Biochemist: A lone cysteine sits among the helices and loops that form this site on our target, an SGNH hydrolase-type esterase domain-containing protein from Flavobacteriaceae.

The target sequence is: MKNNSYKIVCFGDSTTDATFIPKDAKHQVNYKHLKVFSQILGDELASLLDKKLEVINSGISGDTTEDAKHRFQSDVLDHNPDIVFIQFGANDQSIRQDLGKSTANVSLDSFRENLLYFITELKKTGCKIILMTPGIMLWTDAFKLNYFRAPYRLQEPMGLNGNLKNYIPIICKLALLENIELINIFNKQIAHSQAHNMFDLLPDGIHPNSKGHEFIATIILNHLKI

The starting design, a minibinder of 79 residues, is: NYLKYIALWIDANNWLFEMEINPKDKESLKKYLKLFDKFDKEFDKAFDGKADFEELDKLYEQMKDVYKEWKEKQEKEEK

What kind of evidence are we discussing?

Structural biologist: All structures are computed, and every statement about binding is a prediction from a modelled interface, not a measurement. Each mutant is made from the best design so far and compared with it.

Biochemist: What does Ile6Asn do, in the binder's first helix?

Structural biologist: Predicted binding is much weaker. Ile6 rests against the target's Asn161, Lys165 and Phe186, whereas the mutant cannot be placed reliably on the target. A polar amide is probably a poor partner for the aromatic ring and the lysine's hydrocarbon stem.

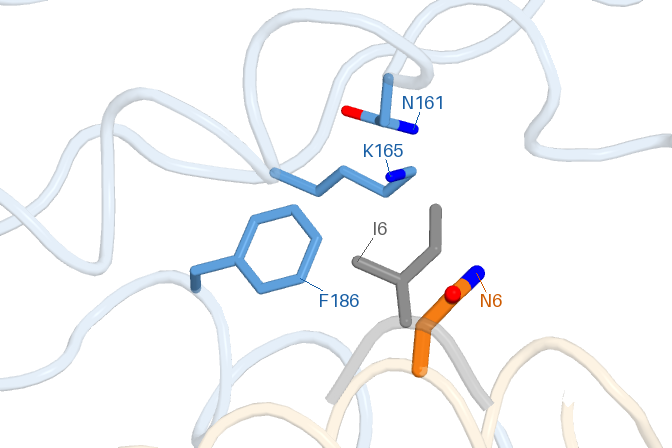
Ile6Asn beside target Asn161, Lys165 and Phe186, with the old side chain gray, the new one orange and target residues blue. Only one of the repeated predictions is pictured each time, with dashes for its possible hydrogen bonds; the text goes by what most predictions agree on, which may be fewer bonds.

Biochemist: And Glu18Ala, farther along that helix?

Structural biologist: Predicted affinity is about the same. Glu18 lies against target Leu176, and alanine only grazes it, so that contact seems to contribute little. The edit is not kept.

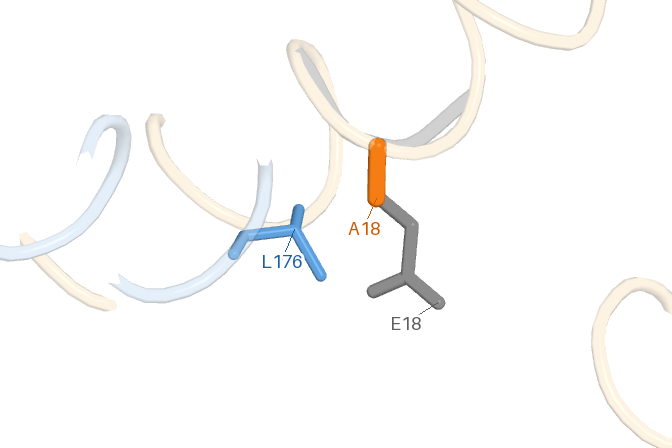
Glu18Ala beside target Leu176.

Biochemist: What about Trp9Ile, Ile10Trp and Phe17Gln together?

Structural biologist: Predicted affinity is far lower. In the starting design's first helix, Trp9 meets target Lys165, Ile10 meets target Ile168 and Phe186, and Phe17 covers target Lys173, Leu176 and Leu177. The mutant has no dependable bound arrangement. Crowding at position 10 or the loss of either aromatic side chain could be responsible, but the effects cannot be separated.

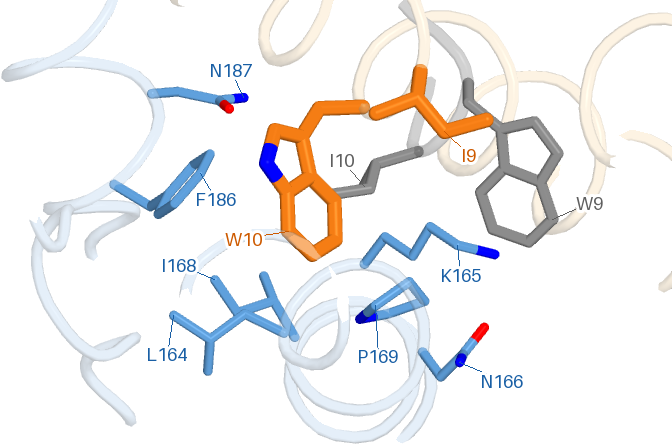
Ile10Trp and Trp9Ile near target Lys165, Ile168, Pro169 and Phe186.

Biochemist: How does Ile6Val fare?

Structural biologist: It gives weaker predicted binding. Valine keeps target Lys165 and Phe186 but no longer reaches Asn161. Binder Tyr2 also loses target Glu156, and binder Trp9 loses Lys165, although binder Ile21 gains target Leu176. Valine is hydrophobic but one carbon smaller, which suggests that size matters here too.

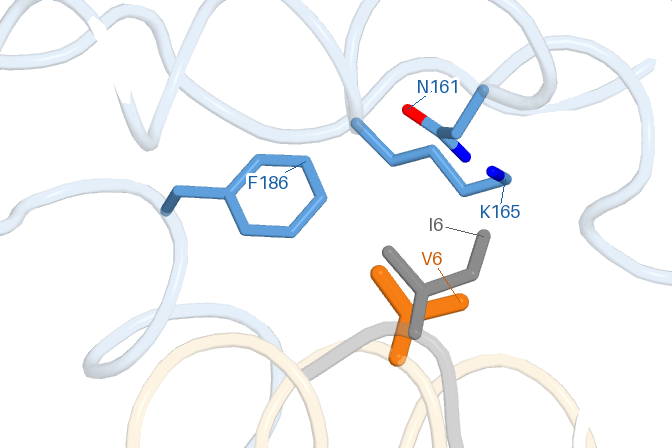
Ile6Val with target Asn161, Lys165 and Phe186.

Biochemist: What happens with Phe47Tyr, in the binder's second helix?

Structural biologist: Predicted binding is stronger, and this becomes the best design so far. Both rings lie against Arg153 in a target loop, while elsewhere binder Ile21 picks up target Leu176. The added hydroxyl may suit these partly polar surroundings, though the local contacts show no clear cause. Tyr47 is carried forward.

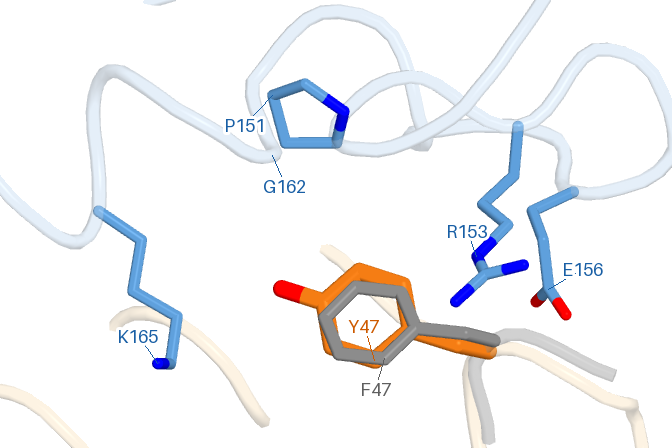
Phe47Tyr among target Pro151, Arg153, Glu156, Gly162 and Lys165.

Biochemist: Back on the first helix, what does Phe17Ile do?

Structural biologist: It lowers predicted affinity. The phenylalanine spans target Lys173, Leu176 and Leu177, but isoleucine touches only Lys173. The shorter, branched side chain apparently lacks the reach to cover the leucines.

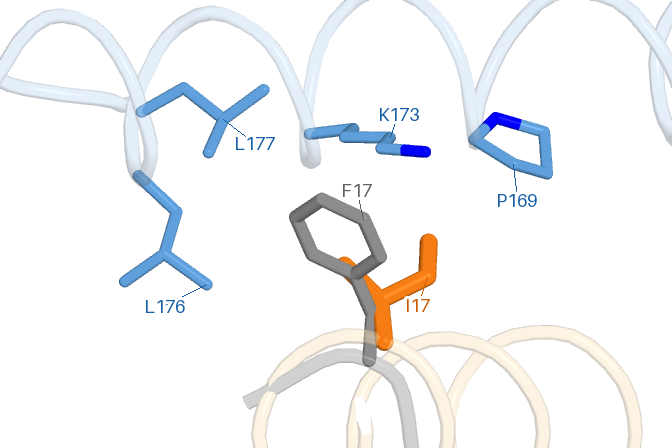
Phe17Ile near target Lys173, Leu176 and Leu177.

Biochemist: And the combination of Tyr2Phe, Lys4Asp and Asn13Lys, all in that helix?

Structural biologist: Predicted binding is far weaker. Binder position 2 stays against target Glu156. Asp4 forms a hydrogen bond to target Gln194, where Lys4 only skims it and Ile190. Lys13 settles on target Pro169, where Asn13 only brushes it and Lys173. These contacts do not explain the drop, and no single edit can be blamed.

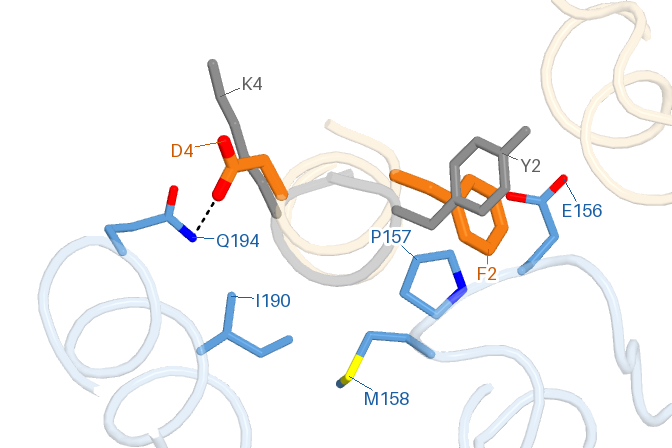
Tyr2Phe and Lys4Asp with target Glu156, Pro157, Met158, Ile190 and Gln194.

Biochemist: What comes of Glu18Asp?

Structural biologist: Predicted affinity is lower. Aspartate still contacts target Leu176, as glutamate does, so the contacts offer no explanation. Since alanine is tolerated, shortening alone is an unlikely cause. Aspartate's poorer fit in helices, or its charge lying nearer the backbone, may matter.

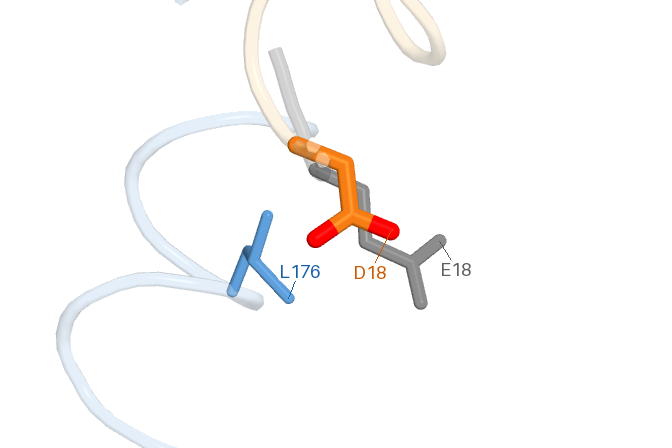
Glu18Asp beside target Leu176.

Biochemist: What is the effect of Tyr47Arg?

Structural biologist: It weakens predicted binding. Tyrosine lays its ring against target Arg153. Arginine makes a backbone hydrogen bond to that residue and leans on target Glu156, but it also brings its positive charge close to that of Arg153. Repulsion and the loss of the ring probably outweigh the new contacts, and Tyr47 stays.

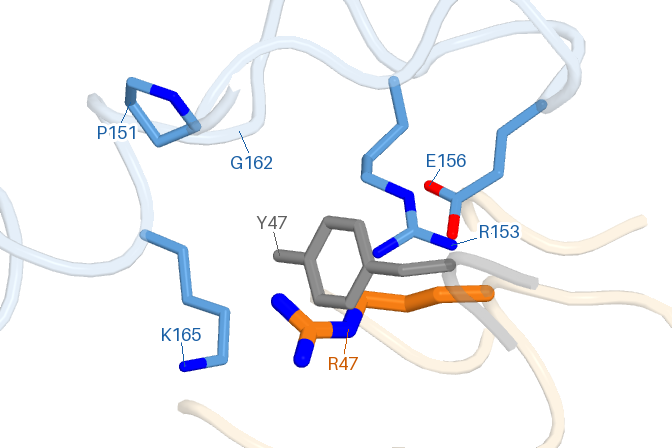
Tyr47Arg among target Pro151, Arg153, Glu156, Gly162 and Lys165.

Biochemist: How about Asn1Glu, at the binder's amino terminus?

Structural biologist: Here predicted binding is weaker. Asn1 lightly touches target Gln194, while glutamate finds no lasting partner. A neutral amide may suit this edge better than an acid, although so faint a contact is thin evidence.

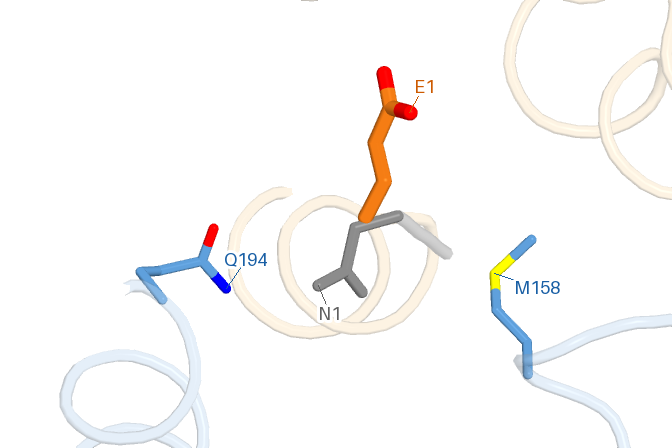
Asn1Glu with target Met158 and Gln194.

Biochemist: What does Ile6Gln give?

Structural biologist: Much lower predicted affinity. The isoleucine's packing against target Asn161, Lys165 and Phe186 gives way to a complex too uncertain to interpret. Glutamine is longer than asparagine and also fares very badly, pointing to polarity as their shared problem.

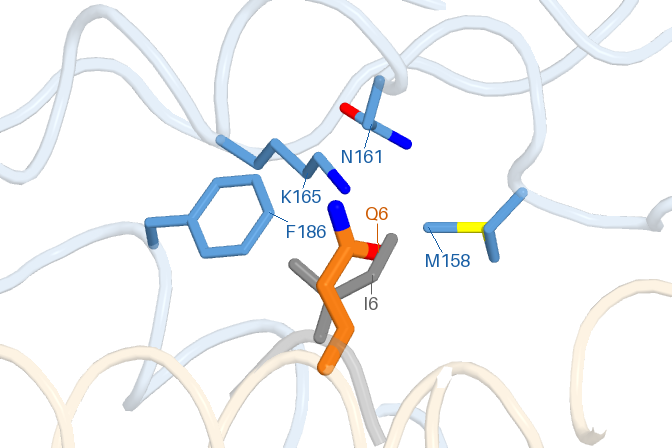
Ile6Gln beside target Met158, Asn161, Lys165 and Phe186.

Biochemist: What if Lys4Asp, Trp9Gln and Phe17Tyr come together?

Structural biologist: Predicted binding is far weaker. In the best design so far, Lys4 only grazes target Ile190 and Gln194, Trp9 lies along target Lys165, and Phe17 covers target Lys173, Leu176 and Leu177. The mutant's position on the target is unreliable, so its contacts cannot be read. Glutamine removes a broad ring surface and tyrosine puts a hydroxyl near the leucines. Either could hurt, as could the charge reversal at position 4, but none is tested alone.

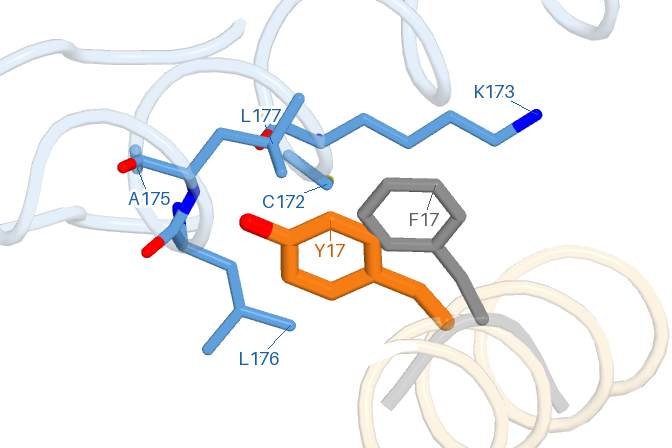
Phe17Tyr, laid onto the earlier design's pose, near target Cys172, Lys173, Leu176 and Leu177.

Biochemist: How does Ile21Leu compare, toward the end of the first helix?

Structural biologist: Predicted affinity is essentially unchanged. Both side chains rest on target Leu176 and Leu177. They are equal in size and similarly hydrophobic, and this patch seems indifferent to where the chain branches. Ile21 remains.

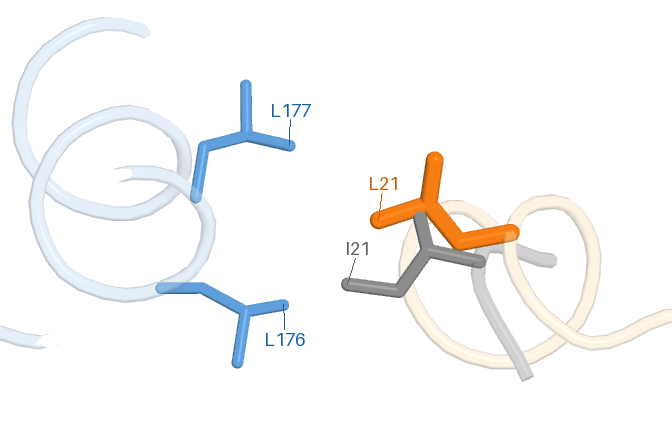
Ile21Leu beside target Leu176 and Leu177.

Biochemist: And Trp9Gln with Ile21Ala and Tyr47Phe?

Structural biologist: That mutant has far lower predicted affinity. Before the edits, Trp9 contacts target Lys165, Ile21 contacts target Leu176 and Leu177, and Tyr47 contacts target Arg153. Afterward no trustworthy complex emerges. Tyr47Phe undoes an earlier gain, and the other edits remove nonpolar surface. Every mutant so far that replaces Trp9 does very poorly, which hints that its ring matters, but each carries other edits too.

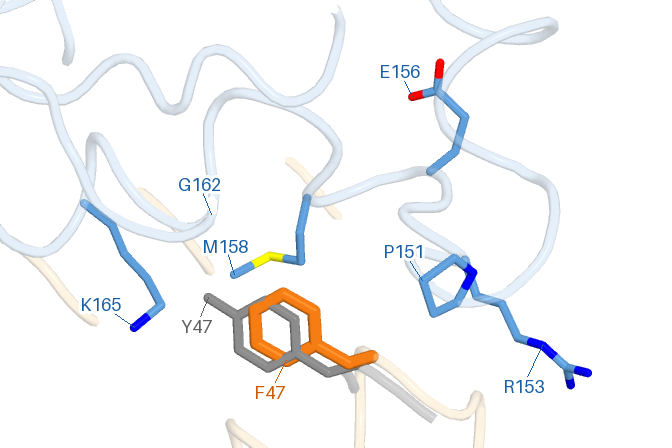
Tyr47Phe among target Pro151, Arg153, Glu156, Met158, Gly162 and Lys165.

Biochemist: What does Asn14Val do, midway along the first helix?

Structural biologist: Predicted binding is far stronger, making this the best design so far. Asn14 sits against the target's cysteine, Cys172. Valine keeps that contact and adds target Pro169. Both are largely nonpolar, so a hydrocarbon side chain probably suits them better than an amide, which must shed water to sit there.

Neighboring contacts shift as well. Binder Ile10 gains Pro169 and binder Asn13 forms a hydrogen bond to target Lys173, while binder Phe17 and Ile21 both lose target Leu176. Val14 is carried forward with Tyr47.

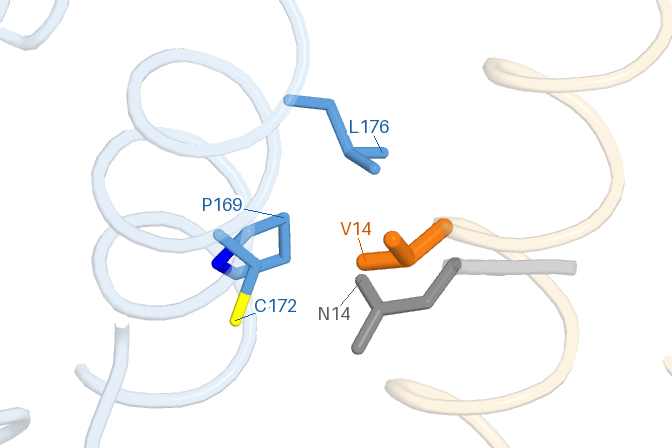
Asn14Val near target Pro169, Cys172 and Leu176.

Biochemist: What about Tyr2Leu, Ile6Leu and Val14Met together?

Structural biologist: Predicted affinity is higher, and all three edits enter the best design so far. Leu2 rests on target Glu156 and Pro157, just as the tyrosine does. Leu6 keeps target Lys165 and Phe186, and trades Met158 for Pro157 and Asn161. Met14 holds on to target Cys172 and reaches Lys173 in place of Pro169.

Elsewhere, binder Leu3 gains target Glu156, binder Tyr5 gains target Pro157, and binder Trp9 takes over Pro169 from binder Ile10. Hydrogen bonds from binder Asp11 to target Asn187 and from binder Asn13 to target Lys173 disappear. A better nonpolar fit may more than repay those bonds, but the gain belongs to the edits as a group.

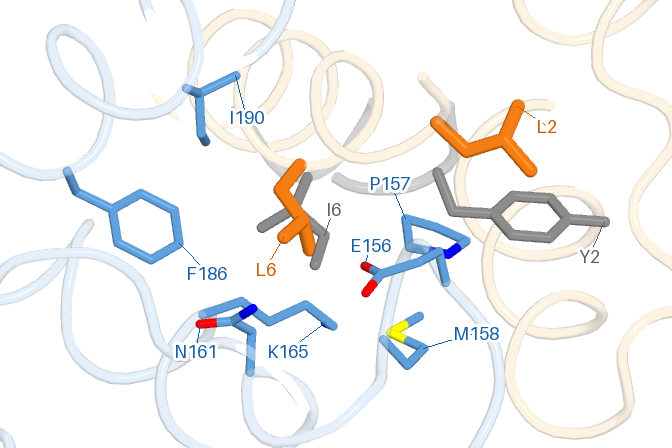
Ile6Leu and Tyr2Leu with target Glu156, Pro157, Met158, Asn161, Lys165 and Phe186.

Biochemist: How does Leu3Met fare, near the start of that helix?

Structural biologist: Predicted binding stays about level. Leu3 touches target Glu156 and Ile190, whereas methionine keeps Ile190 and swaps Glu156 for target Ile136. Binder Asn1 gains a hydrogen bond to target Ser193, but binder Asp48 loses its salt bridge with target Arg153. The changes may roughly cancel, and Leu3 is retained.

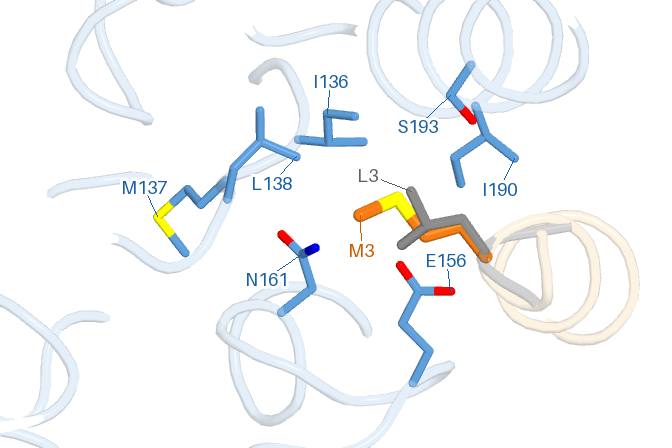
Leu3Met among target Ile136, Glu156, Ile190 and Ser193.

Biochemist: And Glu18Leu?

Structural biologist: It leaves predicted affinity much as it is. Glu18 now only skims target Leu176, and leucine makes fuller contact with it, while the salt bridge between binder Asp48 and target Arg153 is lost here too. As with alanine, the amount of contact at this position seems to make little net difference. The edit is not kept.

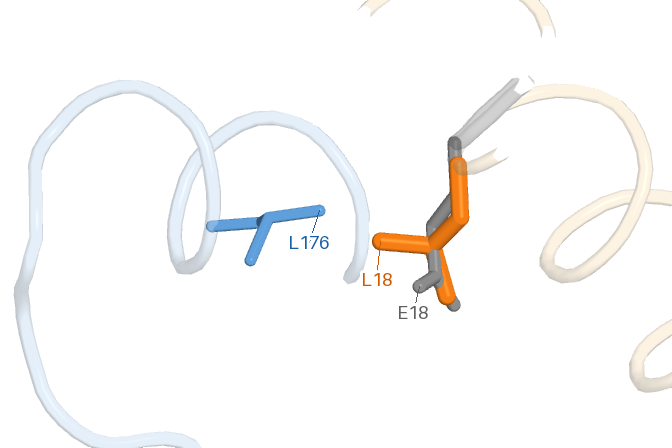
Glu18Leu beside target Leu176.

Biochemist: Which design comes out best overall?

Structural biologist: The one that differs from the start by Tyr2Leu, Ile6Leu, Asn14Met and Phe47Tyr. Its predicted binding is far stronger than the starting design's, and its interface is modelled with confidence.

Its sequence is: NLLKYLALWIDANMWLFEMEINPKDKESLKKYLKLFDKFDKEFDKAYDGKADFEELDKLYEQMKDVYKEWKEKQEKEEK

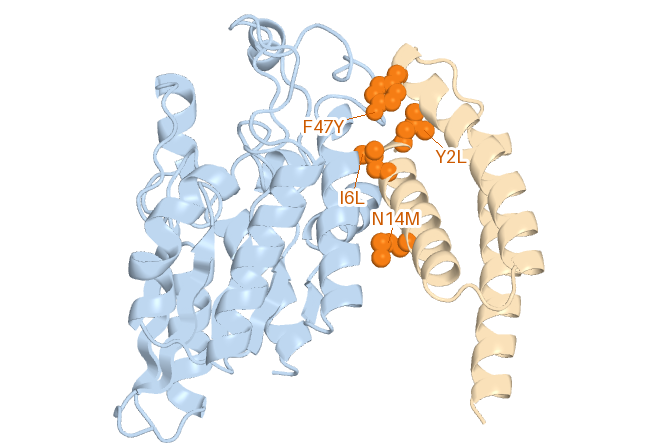
The whole final complex, with the target pale blue, the binder pale orange and the side chains that differ from the start as orange spheres.

Biochemist: So what does this target want from a binder?

Structural biologist: The predictions favor a hydrophobic stripe along the binder's first helix. Position 6 wants isoleucine or leucine against target Asn161, Lys165 and Phe186. Position 14 wants a nonpolar side chain on target Cys172: valine gives the largest gain of any single edit, and methionine serves in the best design. Position 17 prefers phenylalanine to isoleucine across target Lys173, Leu176 and Leu177. Binder Trp9, on target Lys165 and Pro169, and binder Ile10, on target Ile168 and Phe186, look worth keeping, though neither is changed alone.

On the second helix, the predictions favor tyrosine at position 47. In the best design it nestles among target Pro151, Met158, Gly162 and Lys165, with a hydrogen bond to the backbone of Gly162 and another from its own backbone to target Arg153. Binder Asp48 pairs with that arginine's charge.

There is some freedom at binder positions 3 and 21, which accept a similar hydrophobic side chain, and at 18, which accepts alanine or leucine. The predictions argue against a polar or smaller residue at 6, a positive charge at 47, aspartate at 18 and glutamate at 1.